Mutating a nanobody against a Stage 0 sporulation protein A homolog

Our target was the Stage 0 sporulation protein A homolog from Peptococcaceae: MARIAIVEDFPAIRELYKYALEPMQAVIQDYPTGSEAIKQLPDFGPDLLILDHRLPDMTGNAIIEHLPQIQSIPIIVISGYLDPEILPRYESLGVSKILAKPIDLALLLEQVSQLLNSAAPS

The starting nanobody, numbered sequentially along its chain: QVQLVESGGGLVQAGGSLRLSCAASGSIDSIYAVGWYRQAPGKERELVAAIFVEGGFKYYADSVKGRFTISRDNAKNTVYLQMNSLKPEDTAVYYCAARLSGGDDHYWGQGTQVTVSS

In silico complex, binder last:
């Protein structure tokens, strides 16, 4: 059973993501801030991370930089604003996909499924 | 400056219906996601319905499934909550919260009172 982590500060969007991902039948844990995610992601042990670029307390790249072991799993970054310097930084951090807002939740489900199916067991 | 304006609240007898509206103004950006929340006296605010405008994904809390319907009008940048078969326990202040496509912030409306009498 796949384990999916979601870092997103808007509660309505967190519930919509979980609803859209119901076909995965995954264990889903969500976090409203970067600080909460950094604190709890190691214990959760996700197989895939969905990560908003802008959070109330930090940007999404800071989470990956604080937890370098997370680079071993697929990471999808979602953003409404992309600074040109940010795209190369996420690429160097090994992020699997960057999706621009507004996103299509059917596409998100497809990307999650594809990335989890292609991930090799460690 | 973005404003969300709720309308459509009021007093209604049990079994009745109300339609709430949430309209965004002060920005050219489209509504991206909307949550309808309610807060009864002495209770915490709870999410009752949500819509992701792209693709039309919808969420309903168990307490309102089959009675409430969330919908949108893209031309008016407005989201609606149709509330049918209302019960006294639906009495609350109802708030909309929205995120617009041109940013990462979300906004709250001022709230509209819904009162369901027995």
């Amino acid at each position: 059973m796949a384990r999916i982590a979601i870092v997103e500060d808007f509660p309505a969007i967190r519930e919509l993501y979980k609803y859209a991902l119901e076909p995965m039948q995954a264990v889903i844990q969500d976090y409203p801030t970067g600080s909460e995610a950094i604190k709890q992601l190691p214990d959760f042990g996700p197989d895939l991370l969905i990560l908003d670029h802008r959070l109330p307390d930090m940007t999404g790249n800071a989470i990956i930089e604080h937890l370098p072991q997370i680079q071993s799993i697929p990471i999808i970054v979602i953003s409404g604003y992309l600074d040109p310097e940010i795209l190369p930084r996420y690429e160097s951090l090994g992020v699997s996909k960057i999706l621009a807002k507004p996103i299509d939740l059917a596409l998100l489900l497809e990307q999650v499924s594809q990335l989890l199916n292609s991930a090799a067991p460690s | 400056q973005v404003q969300l304006v709720e309308s459509g609240g009021g007093l209604v007898q049990a079994g009745g219906s109300l339609r709430l509206s949430c309209a965004a103004s002060g920005s050219i950006d489209s509504i991206y996601a909307v949550g309808w929340y309610r807060q009864a006296p002495g209770k915490e605010r709870e999410l009752v319905a949500a819509i992701f405008v792209e693709g039309g994904f919808k969420y309903y809390a168990d307490s309102v499934k089959g009675r409430f319907t969330i919908s949108r009008d893209n031309a008016k940048n407005t989201v609606y909550l149709q509330m049918n078969s209302l019960k006294p326990e639906d009495t609350a202040v109802y708030y909309c919260a929205a995120r617009l496509s041109g940013g990462d912030d979300h906004y709250w409306g001022q709230g509209t009172q819904v009162t369901v009498s027995s």

Every structure and every change in binding that follows came from computation, with nothing measured.

1. We began with A33V/G103K. The binder's Ala33, in CDR1, rested on target Ile13, and its Gly103, in CDR3, grazed target Tyr81. Introduced into the starting design, the pair produced no net change in predicted binding. Valine added a contact with target Phe10, while lysine only brushed target Lys101. The extra hydrophobic contact brought no evident benefit in this pairing, and the starting design remained the current lead.

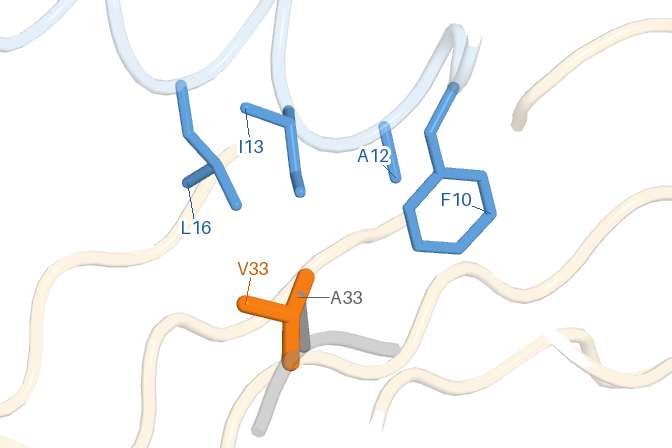
A33V is shown with the old side chain in gray, the new one in orange, and target Phe10, Ala12, Ile13 and Leu16 in blue. Only one of the repeated predictions is pictured each time, with dashes for its possible hydrogen bonds; the text counts only contacts that most of the models share.

2. Next came F52L/E54Y, both in CDR2. The binder's Phe52 lay against target Ile13, Leu16, Tyr17, Ile103 and Leu105, and its Glu54 just reached Ile103. With these mutations installed, the binder was predicted to be equivalent, so the lead stood. Leucine kept only Ile103 and Leu105, and tyrosine settled against target Asp104. Perhaps the new contact offset the lost ones, or perhaps leucine covered enough of this hydrophobic patch.

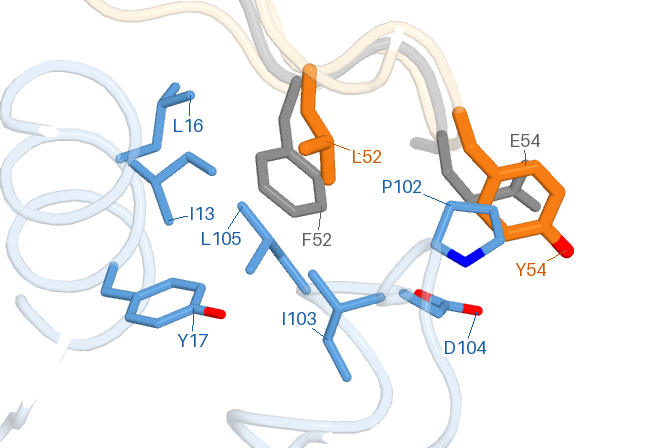
F52L/E54Y is shown with target Ile13, Leu16, Tyr17, Ile103, Asp104 and Leu105.

3. We then evaluated G103S alone, at the binder glycine that grazed target Tyr81. The candidate was modelled as binding about as tightly as the current lead and was not kept. Serine skimmed target Lys101, and the binder's Phe52 lost its contact with target Tyr17. Position 103 seemed to have room for a side chain, though serine found little to hold.

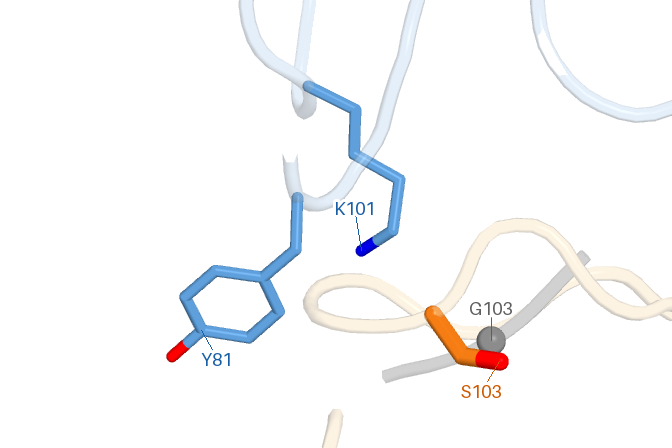
G103S is shown with target Tyr81 and Lys101.

4. In Y59S/G102S, the binder gave up Tyr59, a CDR2 residue lying on target Glu15, and Gly102, whose CDR3 backbone hydrogen-bonded to target Tyr81. The mutations left predicted binding about where it was, and the lead was unchanged. Ser59 met target Tyr19, and Ser102 had no stable contact. Elsewhere, binder Tyr32 picked up target Ile103 and binder Ala33 picked up target Phe10, gains that may have balanced the lost hydrogen bond.

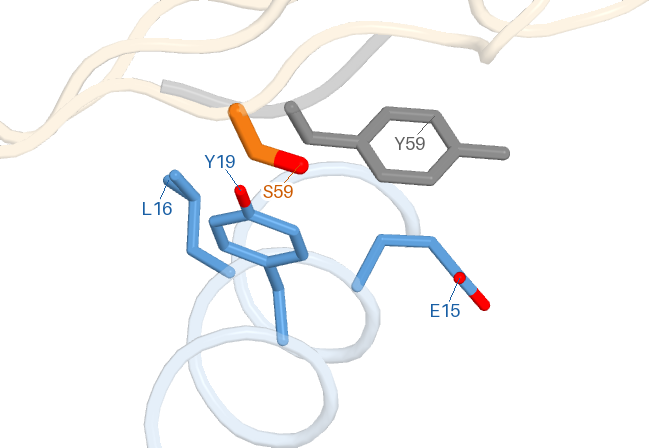
Y59S is shown with target Glu15, Leu16 and Tyr19.

5. E54D/Y59R shortened the binder glutamate at the edge of target Ile103 and put a positive charge in place of the tyrosine on target Glu15. With both installed, the binder was predicted to be far inferior, and we left it behind. It could not be placed on the target with confidence. Arginine near a glutamate might sound attractive, but we had no evidence of a salt bridge and no way to divide the blame between the mutations.

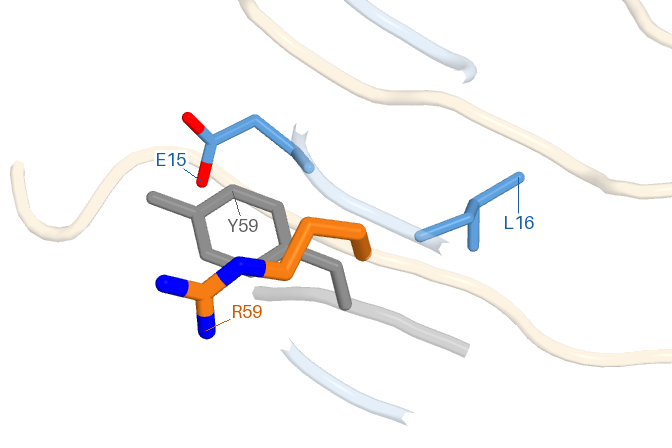
Y59R is shown with target Glu15 and Leu16.

6. The next candidate, Y59I/G103Q, again replaced the binder tyrosine on target Glu15, along with the glycine beside target Tyr81. It was computed to bind far more loosely than the current lead and was dropped. No reliable binding geometry emerged. Since position 103 had accepted lysine and serine, suspicion fell on the branched isoleucine, although serine's showing at 59 meant that losing the ring was not the whole explanation.

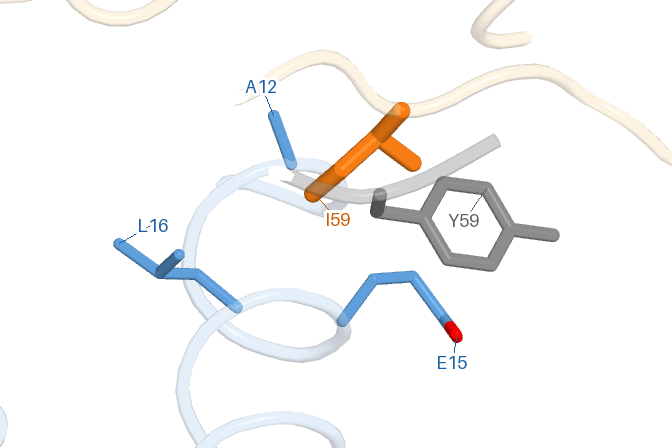
Y59I is shown with target Ala12, Glu15 and Leu16.

7. F52V stood alone, at the binder phenylalanine that spanned target Ile13, Leu16, Tyr17, Ile103 and Leu105. Introduced into the current lead, it produced a predicted loss in binding and was set aside. The model left its placement uncertain. Valine is shorter than phenylalanine or leucine and branches next to the backbone, so it probably could not reach across this hydrophobic surface.

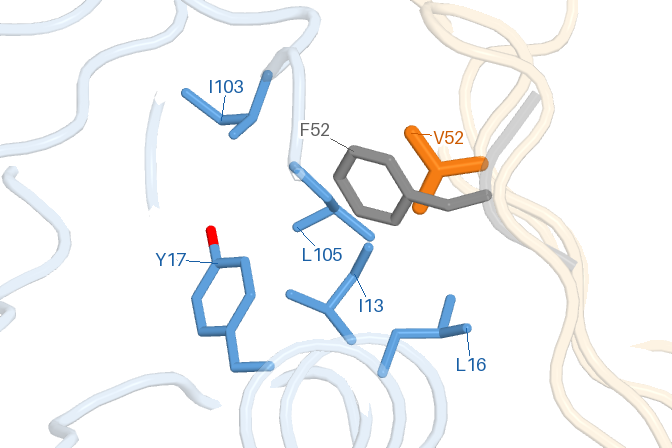
F52V is shown with target Ile13, Leu16, Tyr17, Ile103 and Leu105.

8. S101T added a methyl group to a binder CDR3 serine that lightly touched target Pro102. With it installed, the binder came out equivalent in predicted binding, and the lead held. Threonine made no lasting contact with the target, suggesting that this position contributed little to the interface.

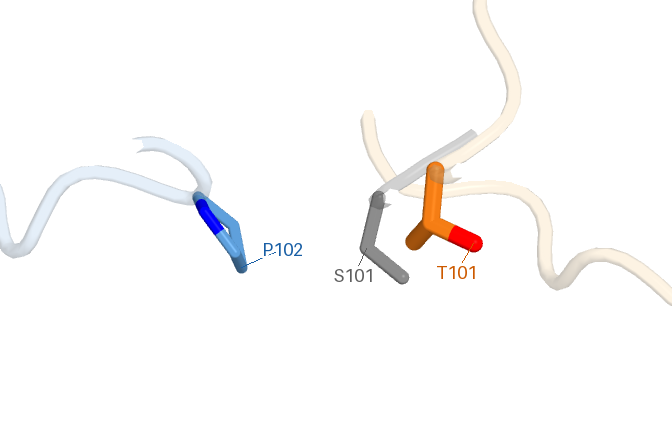
S101T is shown with target Pro102.

9. A50V/F57W enlarged two residues in the binder's CDR2: Ala50, against target Leu16, and Phe57, against target Ala20 and Leu105. The resulting candidate was predicted to be a much looser binder than the current lead, and it went no further. No dependable model of the complex came out. Added bulk may have crowded the target helix bearing Leu16, though either mutation could have been responsible.

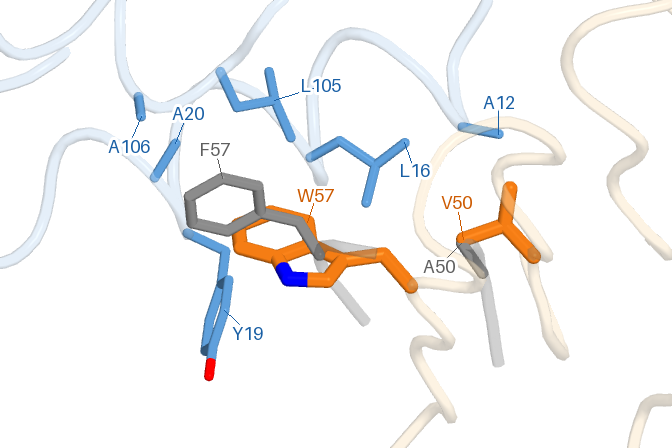
A50V/F57W is shown with target Leu16, Tyr19, Ala20 and Leu105.

10. Y32F removed the hydroxyl from the binder's CDR1 tyrosine, which lay against target Lys101 and Pro102. This mutation weakened predicted binding and was not adopted. The candidate's position on the target was unresolved. The tyrosine's polarity or extra reach may have mattered, but its contacts showed no hydrogen bond to explain the loss.

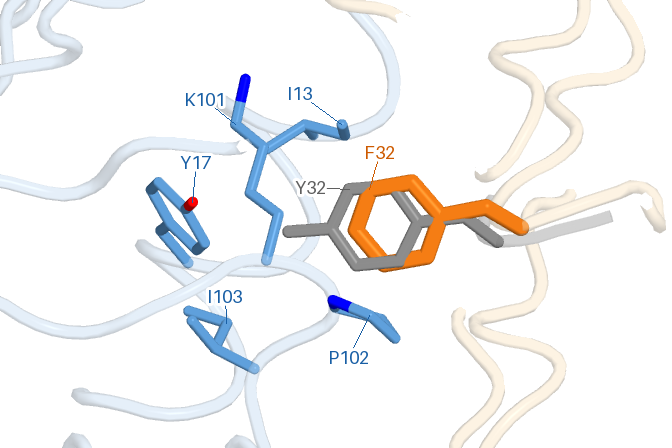
Y32F is shown with target Ile13, Lys101, Pro102 and Ile103.

11. K58T changed a binder CDR2 lysine at the fringe of target Leu16 and Tyr19. With threonine installed, predicted binding matched that of the current lead, which stayed in place. The same light contacts persisted, while binder Phe52 slipped off target Ile13 and Tyr17. The lysine's charge and length appeared dispensable.

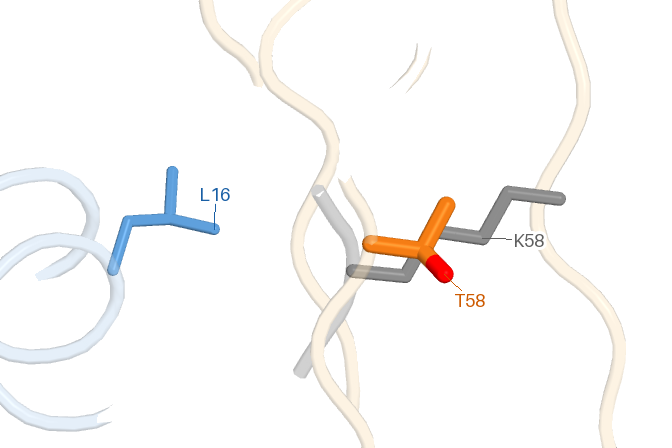
K58T is shown with target Leu16.

12. With Y32W/E54N we returned to the binder tyrosine on target Lys101 and Pro102 and the glutamate near target Ile103. This candidate was predicted to bind more tightly and became the current lead. Tryptophan kept both of tyrosine's contacts and added target Ile13 and Ile103, while asparagine only grazed target Pro102. A broader ring bridging helix and loop was a plausible reason, and would fit phenylalanine's poor showing, but removing the charge at 54 could also have helped.

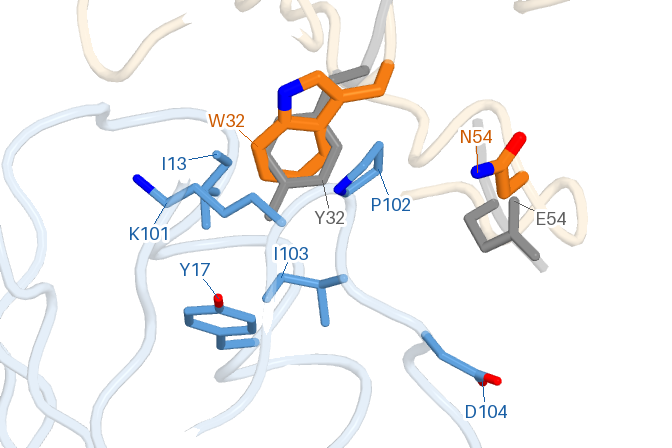
Y32W/E54N is shown with target Ile13, Tyr17, Lys101, Pro102 and Ile103.

13. G55V/G103T gave side chains to two binder glycines, in CDR2 and CDR3, neither of which held a stable target contact in the current lead. The pair produced a gain in predicted binding and was carried forward. Valine met target Leu105, threonine brushed target Gly80, and the binder shifted on the target. Its Leu47 gained target Phe10, its Phe52 gained Ala12, and its Phe57 gained Glu15. Meanwhile its Ala33 left target Ile13, and its framework Tyr37 lost both Pro11 and a hydrogen bond to the Ala12 backbone. The benefit may have come from this reseating as a whole, so neither mutation could take sole credit.

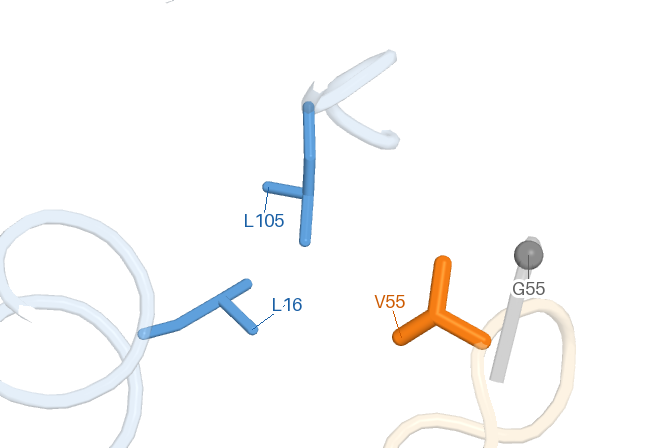
G55V is shown with target Leu16 and Leu105.

14. Y59L/T103N came next. The binder's Tyr59 now covered target Pro11, Ala12 and Glu15, and its Thr103 sat lightly against target Gly80. With these mutations installed, the binder was predicted to be far inferior, and we kept the current lead. The complex could not be modelled with confidence. Leucine may have fitted the helix less well than a flat ring did, although an effect of asparagine could not be excluded.

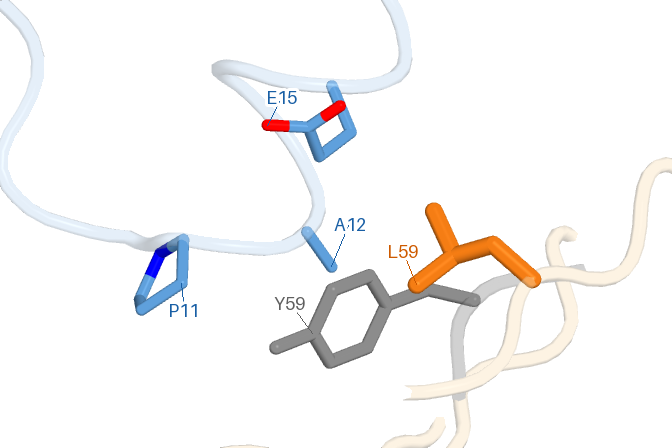
Y59L is shown with target Pro11, Ala12 and Glu15.

15. We then evaluated H106K in the binder's CDR3. This histidine had touched target Phe10 in the starting design but no longer had a consistent partner. The candidate was computed to be a tighter binder and took over as the current lead. Lysine had no consistent partner either, so direct contacts did not explain the gain. The binder's Arg99 was, however, no longer close to the like-charged target Lys101, and a small loop adjustment may have eased that repulsion.

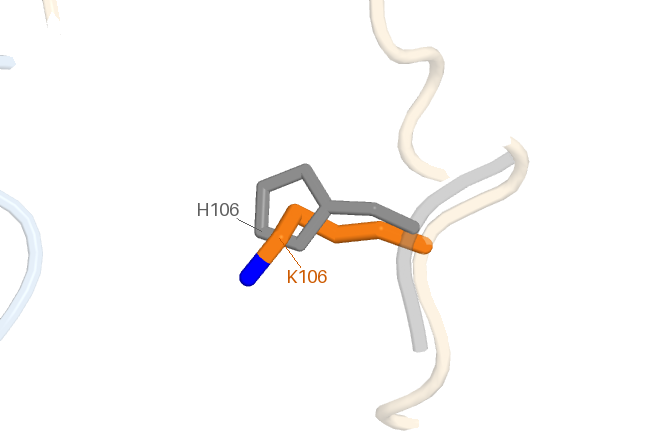
H106K is shown with no target residue near enough to be drawn.

16. S101V/T103S altered two more of the binder's CDR3 residues. Ser101 skimmed target Pro102, and Thr103 by now made a backbone-to-backbone hydrogen bond with target Gly80. The pair produced no net change in predicted binding and was not retained. Valine packed against Pro102, and binder Asp104 gained a hydrogen bond to the backbone of target Tyr81, but Ser103 kept only a faint touch on Gly80. These gains and losses may have cancelled.

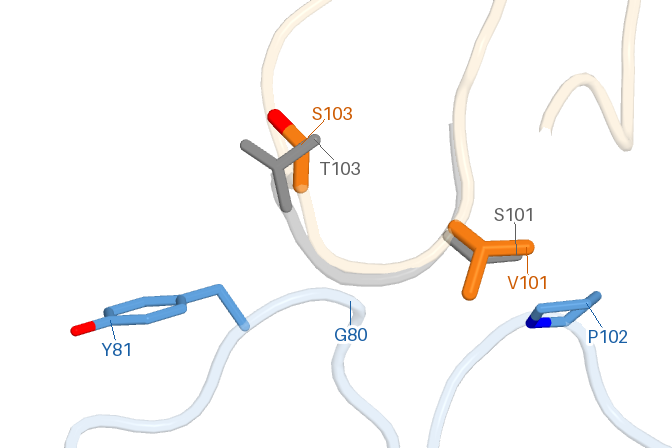
S101V/T103S is shown with target Gly80, Tyr81 and Pro102.

17. F57V/Y59I replaced two of the binder's CDR2 rings: Phe57, on target Glu15, Leu16 and Tyr19, and Tyr59, on target Pro11, Ala12 and Glu15. With both installed, the binder was expected to be far inferior, and the lead stood. No trustworthy arrangement of the complex was found. Two smaller, branched side chains probably could not cover the same stretch of helix, though their separate effects were unknown.

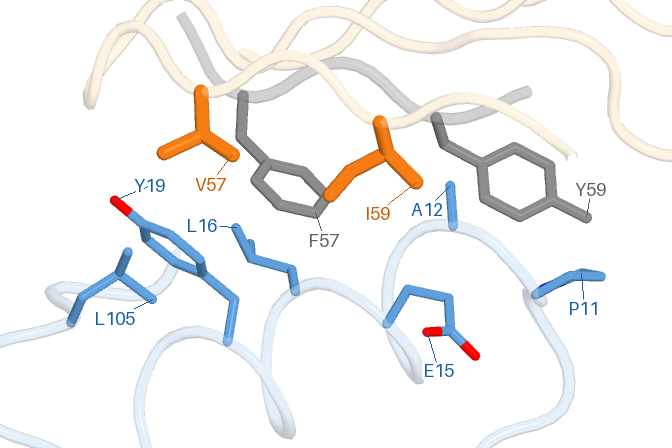
F57V/Y59I is shown with target Pro11, Ala12, Glu15, Leu16 and Tyr19.

18. T103I/D104R changed the binder threonine whose backbone bonded to target Gly80, together with its neighbor. That residue, Asp104, packed against target Arg54 and Gly80, forming a salt bridge with the first and a hydrogen bond to the backbone of the second. The candidate was predicted to bind more loosely than the current lead and was discarded. Isoleucine merely grazed Gly80, and the new arginine lay on target Tyr81, close to the like charge of Arg54. Trading attraction for repulsion was a likely cause, alongside the lost hydrogen bonds.

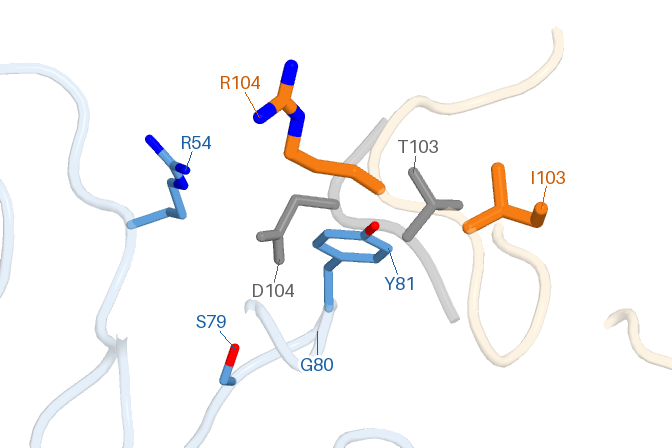
T103I/D104R is shown with target Arg54, Ser79, Gly80 and Tyr81.

The best design overall was candidate 15, carrying Y32W/E54N/G55V/G103T/H106K. Its modelled interface was confident, and it was predicted to bind far better than the starting nanobody.

Its sequence was: QVQLVESGGGLVQAGGSLRLSCAASGSIDSIWAVGWYRQAPGKERELVAAIFVNVGFKYYADSVKGRFTISRDNAKNTVYLQMNSLKPEDTAVYYCAARLSGTDDKYWGQGTQVTVSS

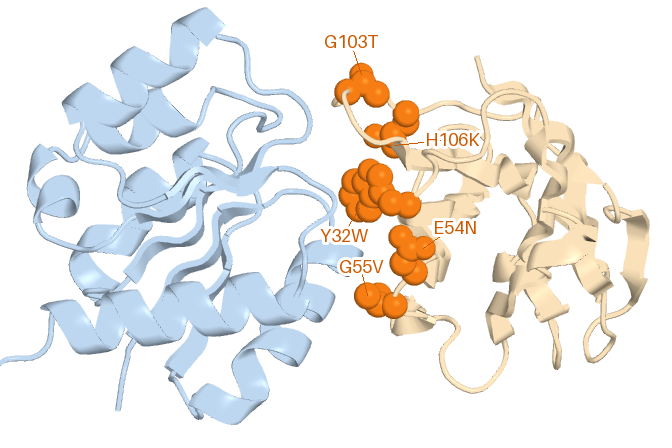
The whole final complex is shown with the target in pale blue, the binder in pale orange, and the side chains that differ from the start as orange spheres.

So what did this target want? The predictions favored broad aromatic side chains over the target surface running from Phe10 to Tyr19. The binder's Phe52 covered target Phe10, Ala12, Ile13 and Leu16, while its Phe57 and Tyr59 lined the helix from Pro11 to Tyr19. Binder Leu47 and Arg99 also packed against Phe10. At binder position 32, the favored design had tryptophan, joining target Ile13 to the loop at Lys101 and Pro102.

At the polar edge, the predictions favored an acidic binder residue at 104 facing target Arg54, with Thr103 and Asp104 both hydrogen-bonding to the backbone of target Gly80. They also favored lysine over histidine at binder position 106, apparently for an indirect reason. Asn54 and Val55 belonged to the best design but were never tested alone, and binder positions 58 and 101 tolerated the changes tried.

The clearest things to avoid, by these predictions, were valine at binder position 52 and phenylalanine at 32. From paired mutations, and so with less certainty, they also argued against isoleucine, leucine or arginine at 59, enlarging 50 and 57 together, shrinking 57 and 59 together, and placing a positive charge opposite the target's Arg54.